Reading a nanobody interface on BolA

A tyrosine stands on a helix of the cell division protein BolA from a Porticoccaceae bacterium, with a beta strand running nearby. That helix and strand form the site for a 122-residue nanobody (VHH). All structures and binding outcomes here come from computation, and none has been measured.

Target sequence: MNQNEINDLLNSNFKNSVIKVTLKDSYCNIFIASDQFKGLSKLKCQQLVYSYISEQIASGSIHAVDLKLMTLQEYRNEDSPK

Starting nanobody: QVQLQESGGGLVQAGGSLRLSCAASGTTISDFSNGWYRQAPGKEREFVATIIFGDIKYYADSVKGRFTISRDNAKNTVYLQMNSLKPEDTAVYYCAVIKPSGSGSYIWSRYWGQGTQVTVSS

In silico complex, binder last:
Amino acid sequence: MNQNEINDLLNSNFKNSVIKVTLKDSYCNIFIASDQFKGLSKLKCQQLVYSYISEQIASGSIHAVDLKLMTLQEYRNEDSPK
Amino acid sequence: QVQLQESGGGLVQAGGSLRLSCAASGTTISDFSNGWYRQAPGKEREFVATIIFGDIKYYADSVKGRFTISRDNAKNTVYLQMNSLKPEDTAVYYCAVIKPSGSGSYIWSRYWGQGTQVTVSS
């Protein structure tokens, strides 16, 4: 399992979305801004993302997955250039 | 505090069956991923099976068709039904839950039980 494999799985399931994946040692950092999160609770958003990669996480040597999830509107409001 | 307690291990002859249980407290397992892992002497801990929300299940190739993971949400308990056991299934079996580590955090971490010994004799 590698960073590109996770990135490809997420891109195939999150259209028109901002996706960033970093896999370092045993820790996977995933950022997604997507309209698919509209109307979902924070837990439901996490479950949705986890469901797409759950086999890779369960079968691999990853100790933790850090998810940063938001809508595209939230991303526009929070991702201001400095 | 998450606590996981495995039970149901023991000595069994090849071809036999065992059912492992993992009782959880300090968390509600139905919202998260639950799994079974095993570690044989001198080997690294390896994945056996996982069940996630919506009852989607994944298995290691070495156990497909022989092992079944399930969960009883009312009892907050995860099960591993092990059939057609082989000597190579001998290991300490650990249950785990993968869940967020704190409020306001989206960090999902694996929390381990203490393990239960399964020994399969020929």

Residues are numbered sequentially along each chain, without an antibody numbering scheme. Every swap is in the binder, and each mutant is built on and compared with the baseline, the best design up to that point. At the start, the binder's CDR1, CDR2 and framework lie against the target's helical face, while CDR3 pairs backbone to backbone with the strand at target V65 and L67.

Would I98M and I107R, both in CDR3, help or hurt the interaction with the target?

Prediction: Help. I98 touches only target Y50, whereas the longer methionine also reaches target A64 and V65. I107 merely rests against target D66, but arginine forms a salt bridge with it and also touches target Y27 and A64. Binder R110 gains a backbone hydrogen bond to target H63. Pairing a positive charge with the acid is a plausible source of the gain, though the swaps are not tested separately. Both enter the baseline.

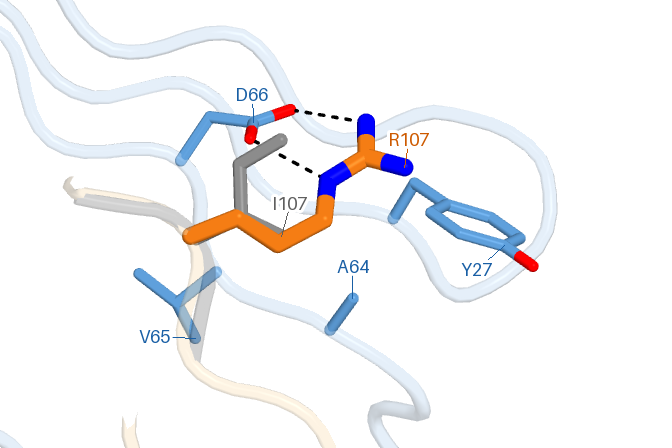
I107R with target Y27, A64, V65 and D66; in the close-ups the old side chain is gray, the new one orange and the target's residues blue. Throughout, dashed lines are the polar contacts of just the one model drawn; only those that persist from model to model count as bonds in the text.

True or false: S33G and N34S in CDR1, with S109D in CDR3, make the binder weaker.

Prediction: False, it is expected to become stronger. S33 lies against target Y50, which glycine hardly reaches. Binder F32 now packs against target Q46 and Y50, and binder I52 against that same tyrosine, while M98 loses its contacts. Removing the serine side chain may let larger neighbors settle around the ring. Position 34 has no lasting contact either way, and position 109 only grazes target H63 and A64 before and after. The credit cannot be divided, and all three swaps are carried forward.

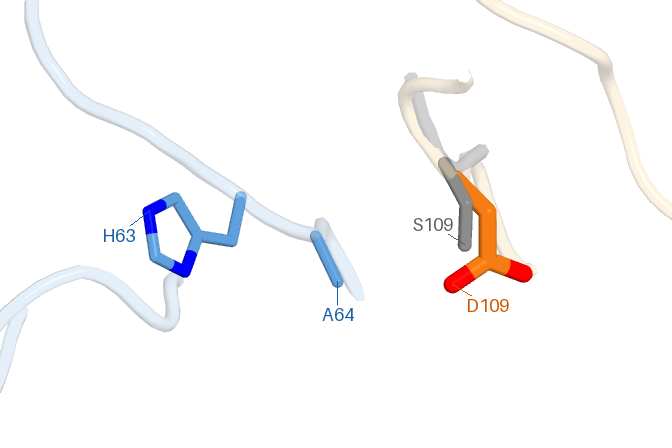
S109D with target H63 and A64.

Would a mutant with G33S in CDR1, F53D in CDR2 and R110D in CDR3 bind better or worse than the baseline?

Prediction: Much worse, with no reliable placement on the target, so only the old contacts can guide us. F53 covers target Q47, Y50 and S51, and R110 hydrogen-bonds to the backbone of target I57, I62 and H63. Aspartate offers neither a broad nonpolar face nor a side chain that donates hydrogen bonds. Serine at 33, beside target Y50, is already present in the starting design, which makes the aspartates the likelier culprits. The baseline stands.

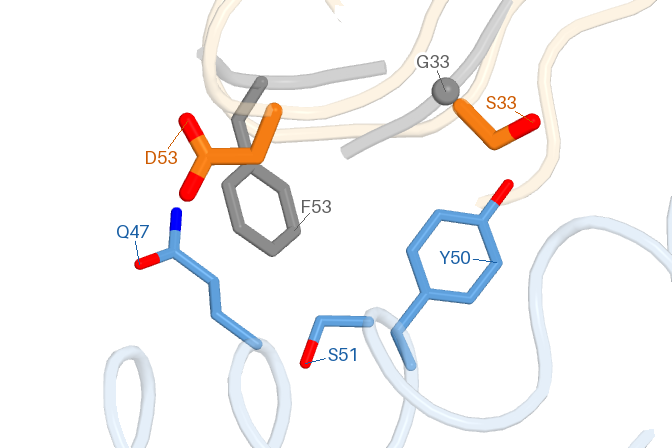
F53D and G33S, laid onto the earlier design's pose, with target Q47, Y50 and S51.

What is your best estimate: does I52F in CDR2 strengthen, weaken or preserve binding?

Prediction: Weakens it greatly, by this estimate. Isoleucine fits against target Y50 and S54. Phenylalanine keeps S54 but trades Y50 for target I57 and A58. Binder Y58 and M98 pick up contacts in that area too, yet binder W108 loses its hydrogen bond to target Q46 and its packing on Q46 and V49. The larger ring seems to shift how the binder sits, at a cost to CDR3. I52 stays.

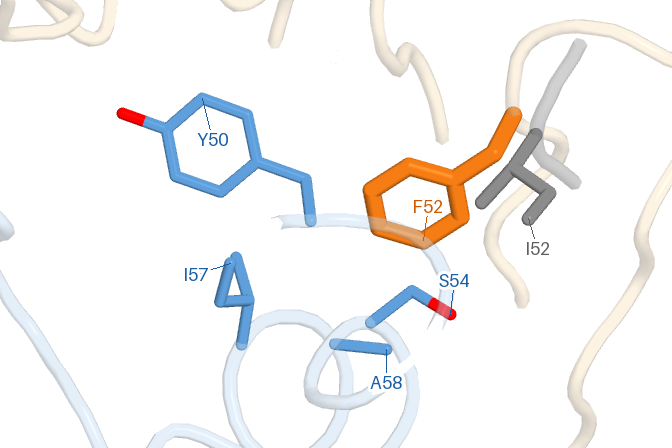
I52F with target Y50, S54, I57 and A58.

Classify the effect of the CDR3 swaps W108I and R110L on binding as increased, decreased or unchanged.

Prediction: Decreased, by a wide margin. W108 bridges helix and strand, touching target Q46, V49, Y50, I57, V65 and L67 and hydrogen-bonding to Q46. Isoleucine retains only the backbone bond to V65 and packing on L67. Leucine at 110 stays with target H63 but cannot make arginine's bonds to the backbone of target I57 and I62. Binder F53 also leaves target Y50, though M98 returns to it. Either swap could be costly, and neither is kept.

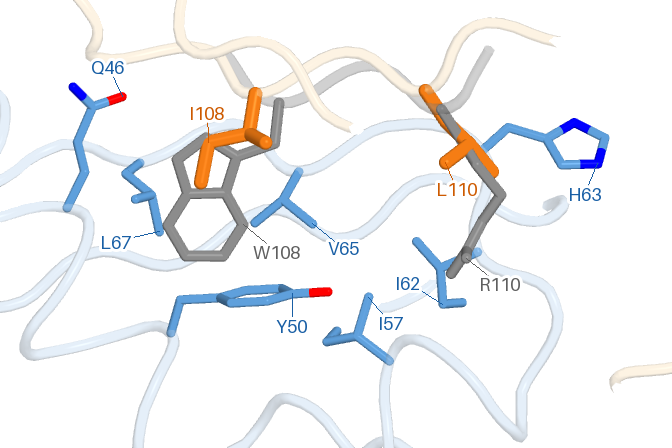
W108I and R110L with target Q46, Y50, I57, I62, H63, V65 and L67.

What happens to binding when the binder carries D31N in CDR1, F53L in CDR2 and Y106M in CDR3?

Prediction: It probably deteriorates sharply. D31 touches target L43 and makes a backbone hydrogen bond with target Q47, while asparagine holds no lasting contact. Leucine at 53 keeps target Q47 but gives up Y50 and S51. Methionine at 106 preserves the tyrosine's contacts with target K42, Q46 and L67 but misses L69. Modest losses in all three loops may add up, and the mutant is set aside.

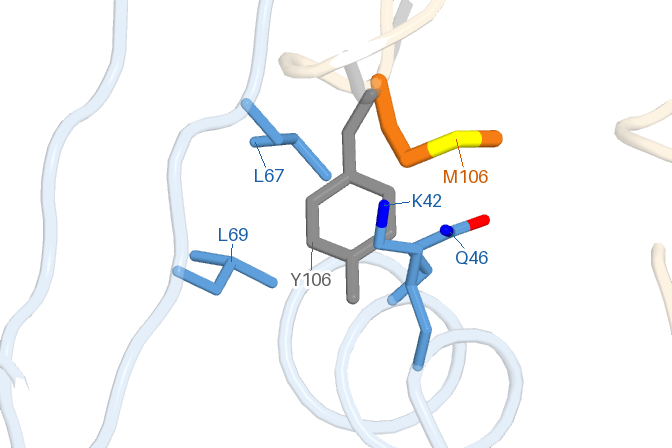
Y106M with target K42, Q46, L67 and L69.

Would T50I in CDR2 and P100S in CDR3 help or hurt the interaction?

Prediction: Hurt badly, and the modelled binder finds no dependable position. Binder T50 sits against target A58, where the bulkier isoleucine might not fit. P100 only brushes target L43 and Q46, so serine would more likely act through loop shape. Both ideas are conjecture without a trustworthy structure, and the baseline is retained.

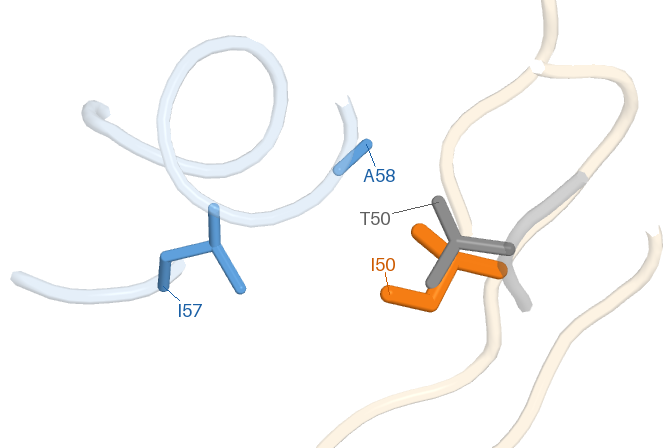
T50I with target I57 and A58.

True or false: P100G in CDR3, on its own, makes the binder weaker.

Prediction: False, the computed binding is stronger. Proline's faint touch on target L43 and Q46 disappears, and glycine makes no lasting contact, but binder M98 regains its packing on target Y50. Proline restricts the backbone and glycine frees it, so the loop may now seat its other residues more comfortably. Evidently position 100 need not touch the target to matter. P100G joins the baseline.

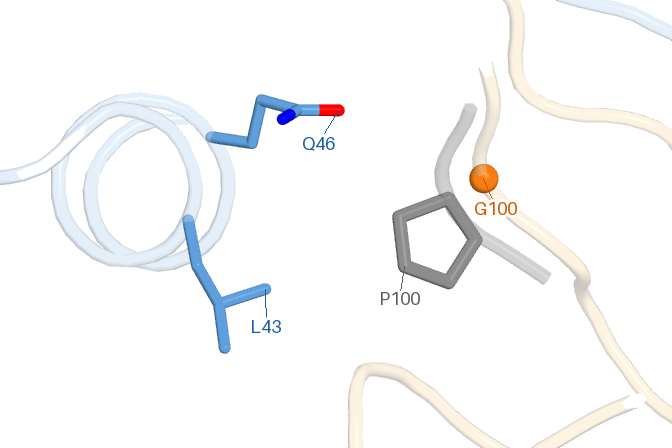
P100G with target L43 and Q46.

Would a mutant with Y58N in CDR2 and W108I in CDR3 bind better or worse than the baseline?

Prediction: Far worse. Binder Y58 hydrogen-bonds to target S54 and lies against S54 and E55, of which the shorter asparagine reaches only E55. Isoleucine at 108 keeps target Y50 and the backbone bond to V65, but loses the rest of the tryptophan's contacts, including the bond to Q46. Binder F47, F53 and Y106 each shed a contact too, while M98 and R107 each gain one. Shrinking two aromatic residues appears to loosen the interface broadly, and both swaps are dropped.

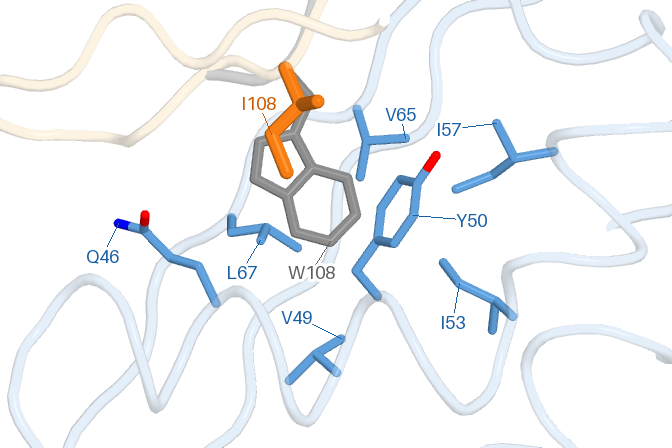
W108I with target Q46, V49, Y50, I53, I57, V65 and L67.

By your best estimate, does K99R in CDR3 strengthen, weaken or preserve binding?

Prediction: Roughly preserves it. Neither lysine nor arginine makes a lasting contact with the target, and the positive charge is conserved, so there is little reason to expect a difference. The baseline keeps K99.

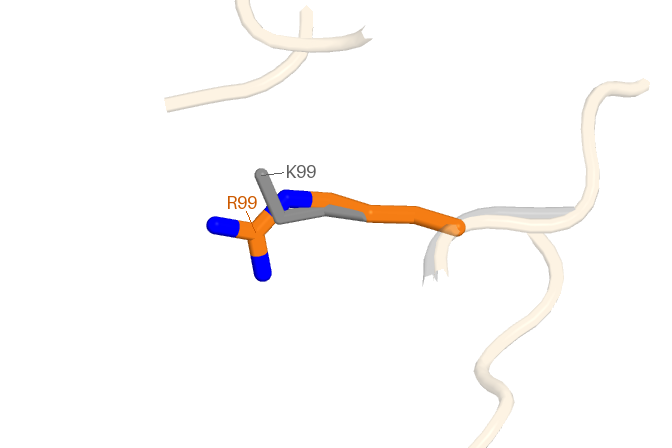
K99R, with no target residue close enough to be drawn.

Classify the effect of G33F in CDR1 and F53A in CDR2 on binding as increased, decreased or unchanged.

Prediction: Greatly decreased, with no convincing bound arrangement. Alanine removes the ring that covers target Q47, Y50 and S51. Phenylalanine at 33 adds a ring where glycine barely meets target Y50, and it may crowd the neighbors packed there. Moving an aromatic group between nearby positions does not seem to preserve its role. Neither swap is adopted.

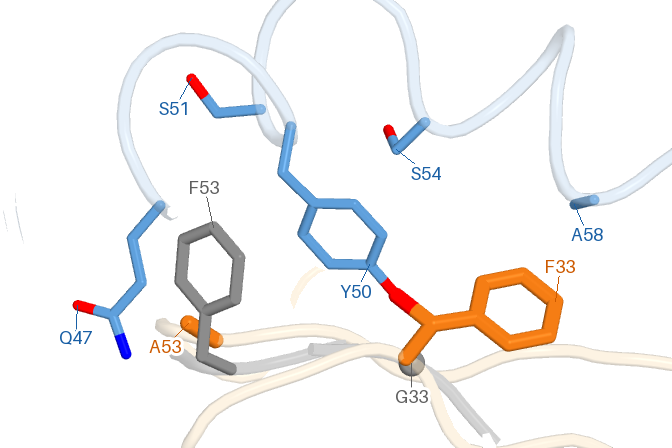
F53A and G33F with target Q47, Y50, S51, S54 and A58.

What happens to binding with S30G in CDR1 plus S105G and R107Y in CDR3?

Prediction: It probably falls steeply, and how this mutant would sit on the target is uncertain. The serines are peripheral, S30 grazing target Q47 and S105 grazing target L67 and K68. Uncharged tyrosine cannot replace the salt bridge from R107 to target D66. That is the most evident loss, although two new glycines could also unsettle the loops. The baseline is unchanged.

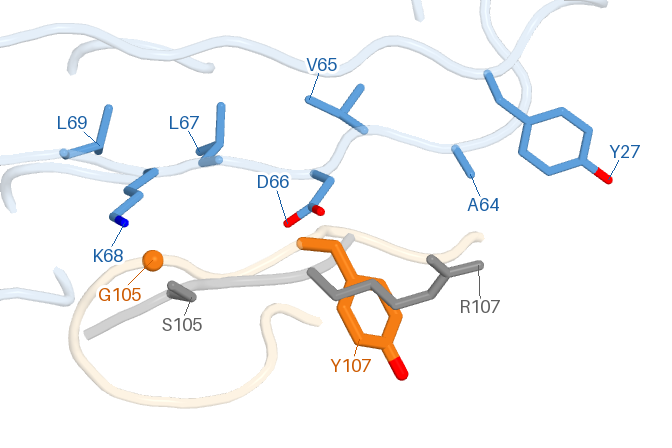
R107Y and S105G with target Y27, A64, V65, D66, L67, K68 and L69.

Would S103G and R107L, both in CDR3, help or hurt the interaction?

Prediction: Hurt considerably. Position 103 only skims target K42, whether serine or glycine. Leucine at 107 loses the salt bridge and makes just glancing contact with target Y27, V65 and D66. The missing charge pair is the likelier cause, consistent with the isoleucine and tyrosine versions, although no mutant changes 107 alone. Both swaps are discarded.

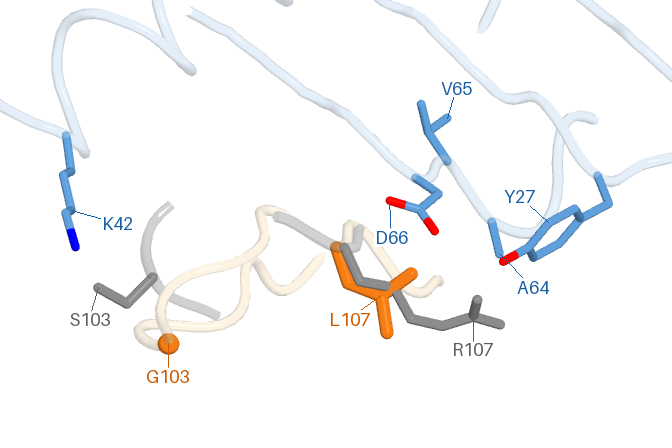
R107L and S103G with target Y27, K42, A64, V65 and D66.

True or false: G33D in CDR1, with S103D and Y106W in CDR3, makes the binder weaker.

Prediction: True, it is modelled as much weaker. Aspartate at 33 gains packing and a hydrogen bond with target Y50, which glycine scarcely touches. Tryptophan at 106 keeps all the tyrosine's partners and adds target C45. Aspartate at 103, like serine, stays at the fringe of target K42. These contacts do not explain the decline. Partly burying a charge at 33 is one possible cost. None of the swaps is carried forward.

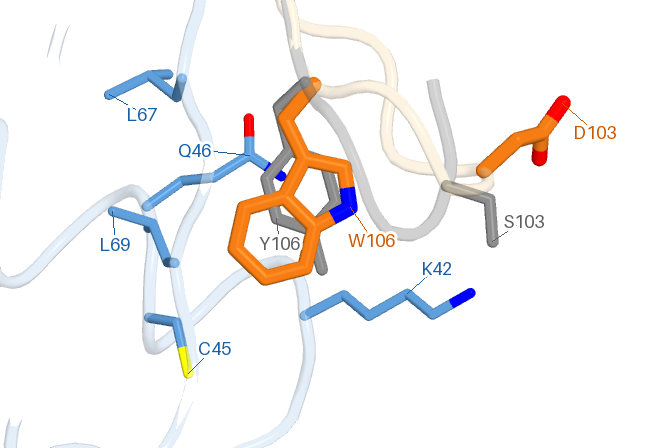
Y106W and S103D with target K42, C45, Q46, L67 and L69.

Would a mutant with D31W in CDR1 plus M98V and W108L in CDR3 bind better or worse than the baseline?

Prediction: Substantially worse. Tryptophan at 31 keeps the contacts with target L43 and Q47, and valine at 98 still meets target Y50. Leucine at 108 holds target Y50, L67 and the backbone bond to V65, but loses Q46, V49 and I57. New contacts from binder F32, S103 and R107 apparently cannot compensate. Every mutant lacking W108 fares poorly, which points to its broad ring and hydrogen-bonding NH, though other swaps always accompany its removal. The baseline stays.

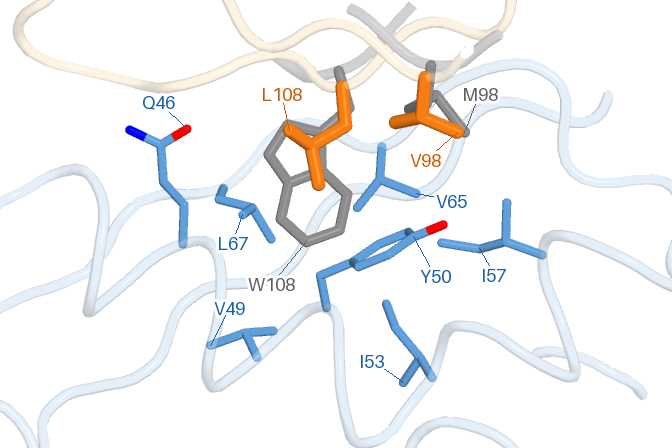
W108L and M98V with target Q46, V49, Y50, I53, I57, V65 and L67.

What is your best estimate: does Y106T in CDR3 strengthen, weaken or preserve binding?

Prediction: Weakens it markedly. Threonine keeps the backbone bond to target L67 and packs on Q46 and L67, but falls short of target K42 and L69. Since this swap comes alone, strand pairing appears insufficient without a side chain that spans the patch. Size is probably not everything, as the mutant carrying tryptophan here also does poorly. Y106 is retained.

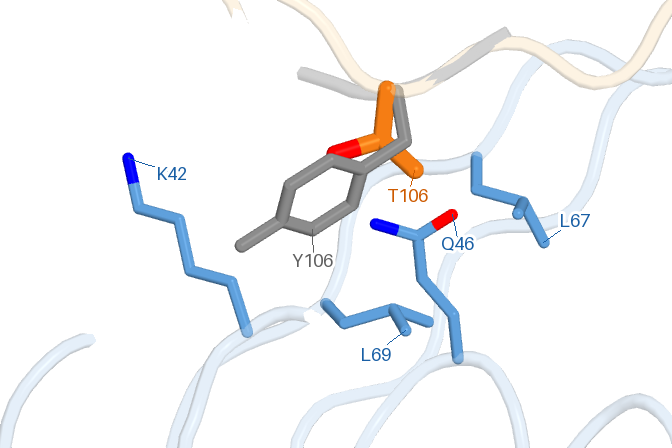
Y106T with target K42, Q46, L67 and L69.

The best design overall is the baseline reached with P100G, carrying S33G, N34S, I98M, P100G, I107R and S109D. It is predicted to bind far better than the starting nanobody, and its interface is modelled with confidence.

Final sequence: QVQLQESGGGLVQAGGSLRLSCAASGTTISDFGSGWYRQAPGKEREFVATIIFGDIKYYADSVKGRFTISRDNAKNTVYLQMNSLKPEDTAVYYCAVMKGSGSGSYRWDRYWGQGTQVTVSS

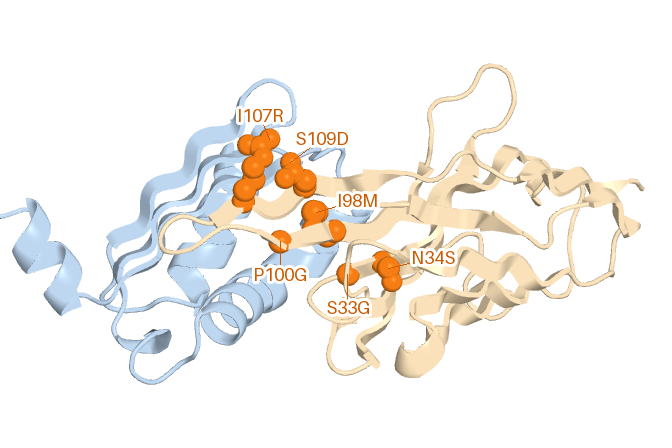
The whole final complex, with the target pale blue, the binder pale orange and the side chains that differ from the start as orange spheres.

For this target, the predictions favor a binder that surrounds target Y50 with nonpolar side chains, here F32, I52, F53, M98 and W108. Along the strand they favor three consecutive CDR3 residues: tyrosine at 106 to span target K42 to L69, arginine at 107 to pair with target D66, and tryptophan at 108 to fill the space between helix and strand while bonding to target Q46. The favored rim has binder R110 bonding to target backbone, D31 at target L43 and Q47, Y58 at target S54, and Y37, F47 and T50 around target A58. Glycine at binder 100, and perhaps at 33, seems to let these neighbors settle.

The predictions argue most directly against phenylalanine at binder 52 and threonine at 106. Evidence from combined swaps also discourages replacing F53, W108 or either arginine at 107 and 110, and placing bulk or charge at 33. Extra contacts alone are no assurance of better predicted binding.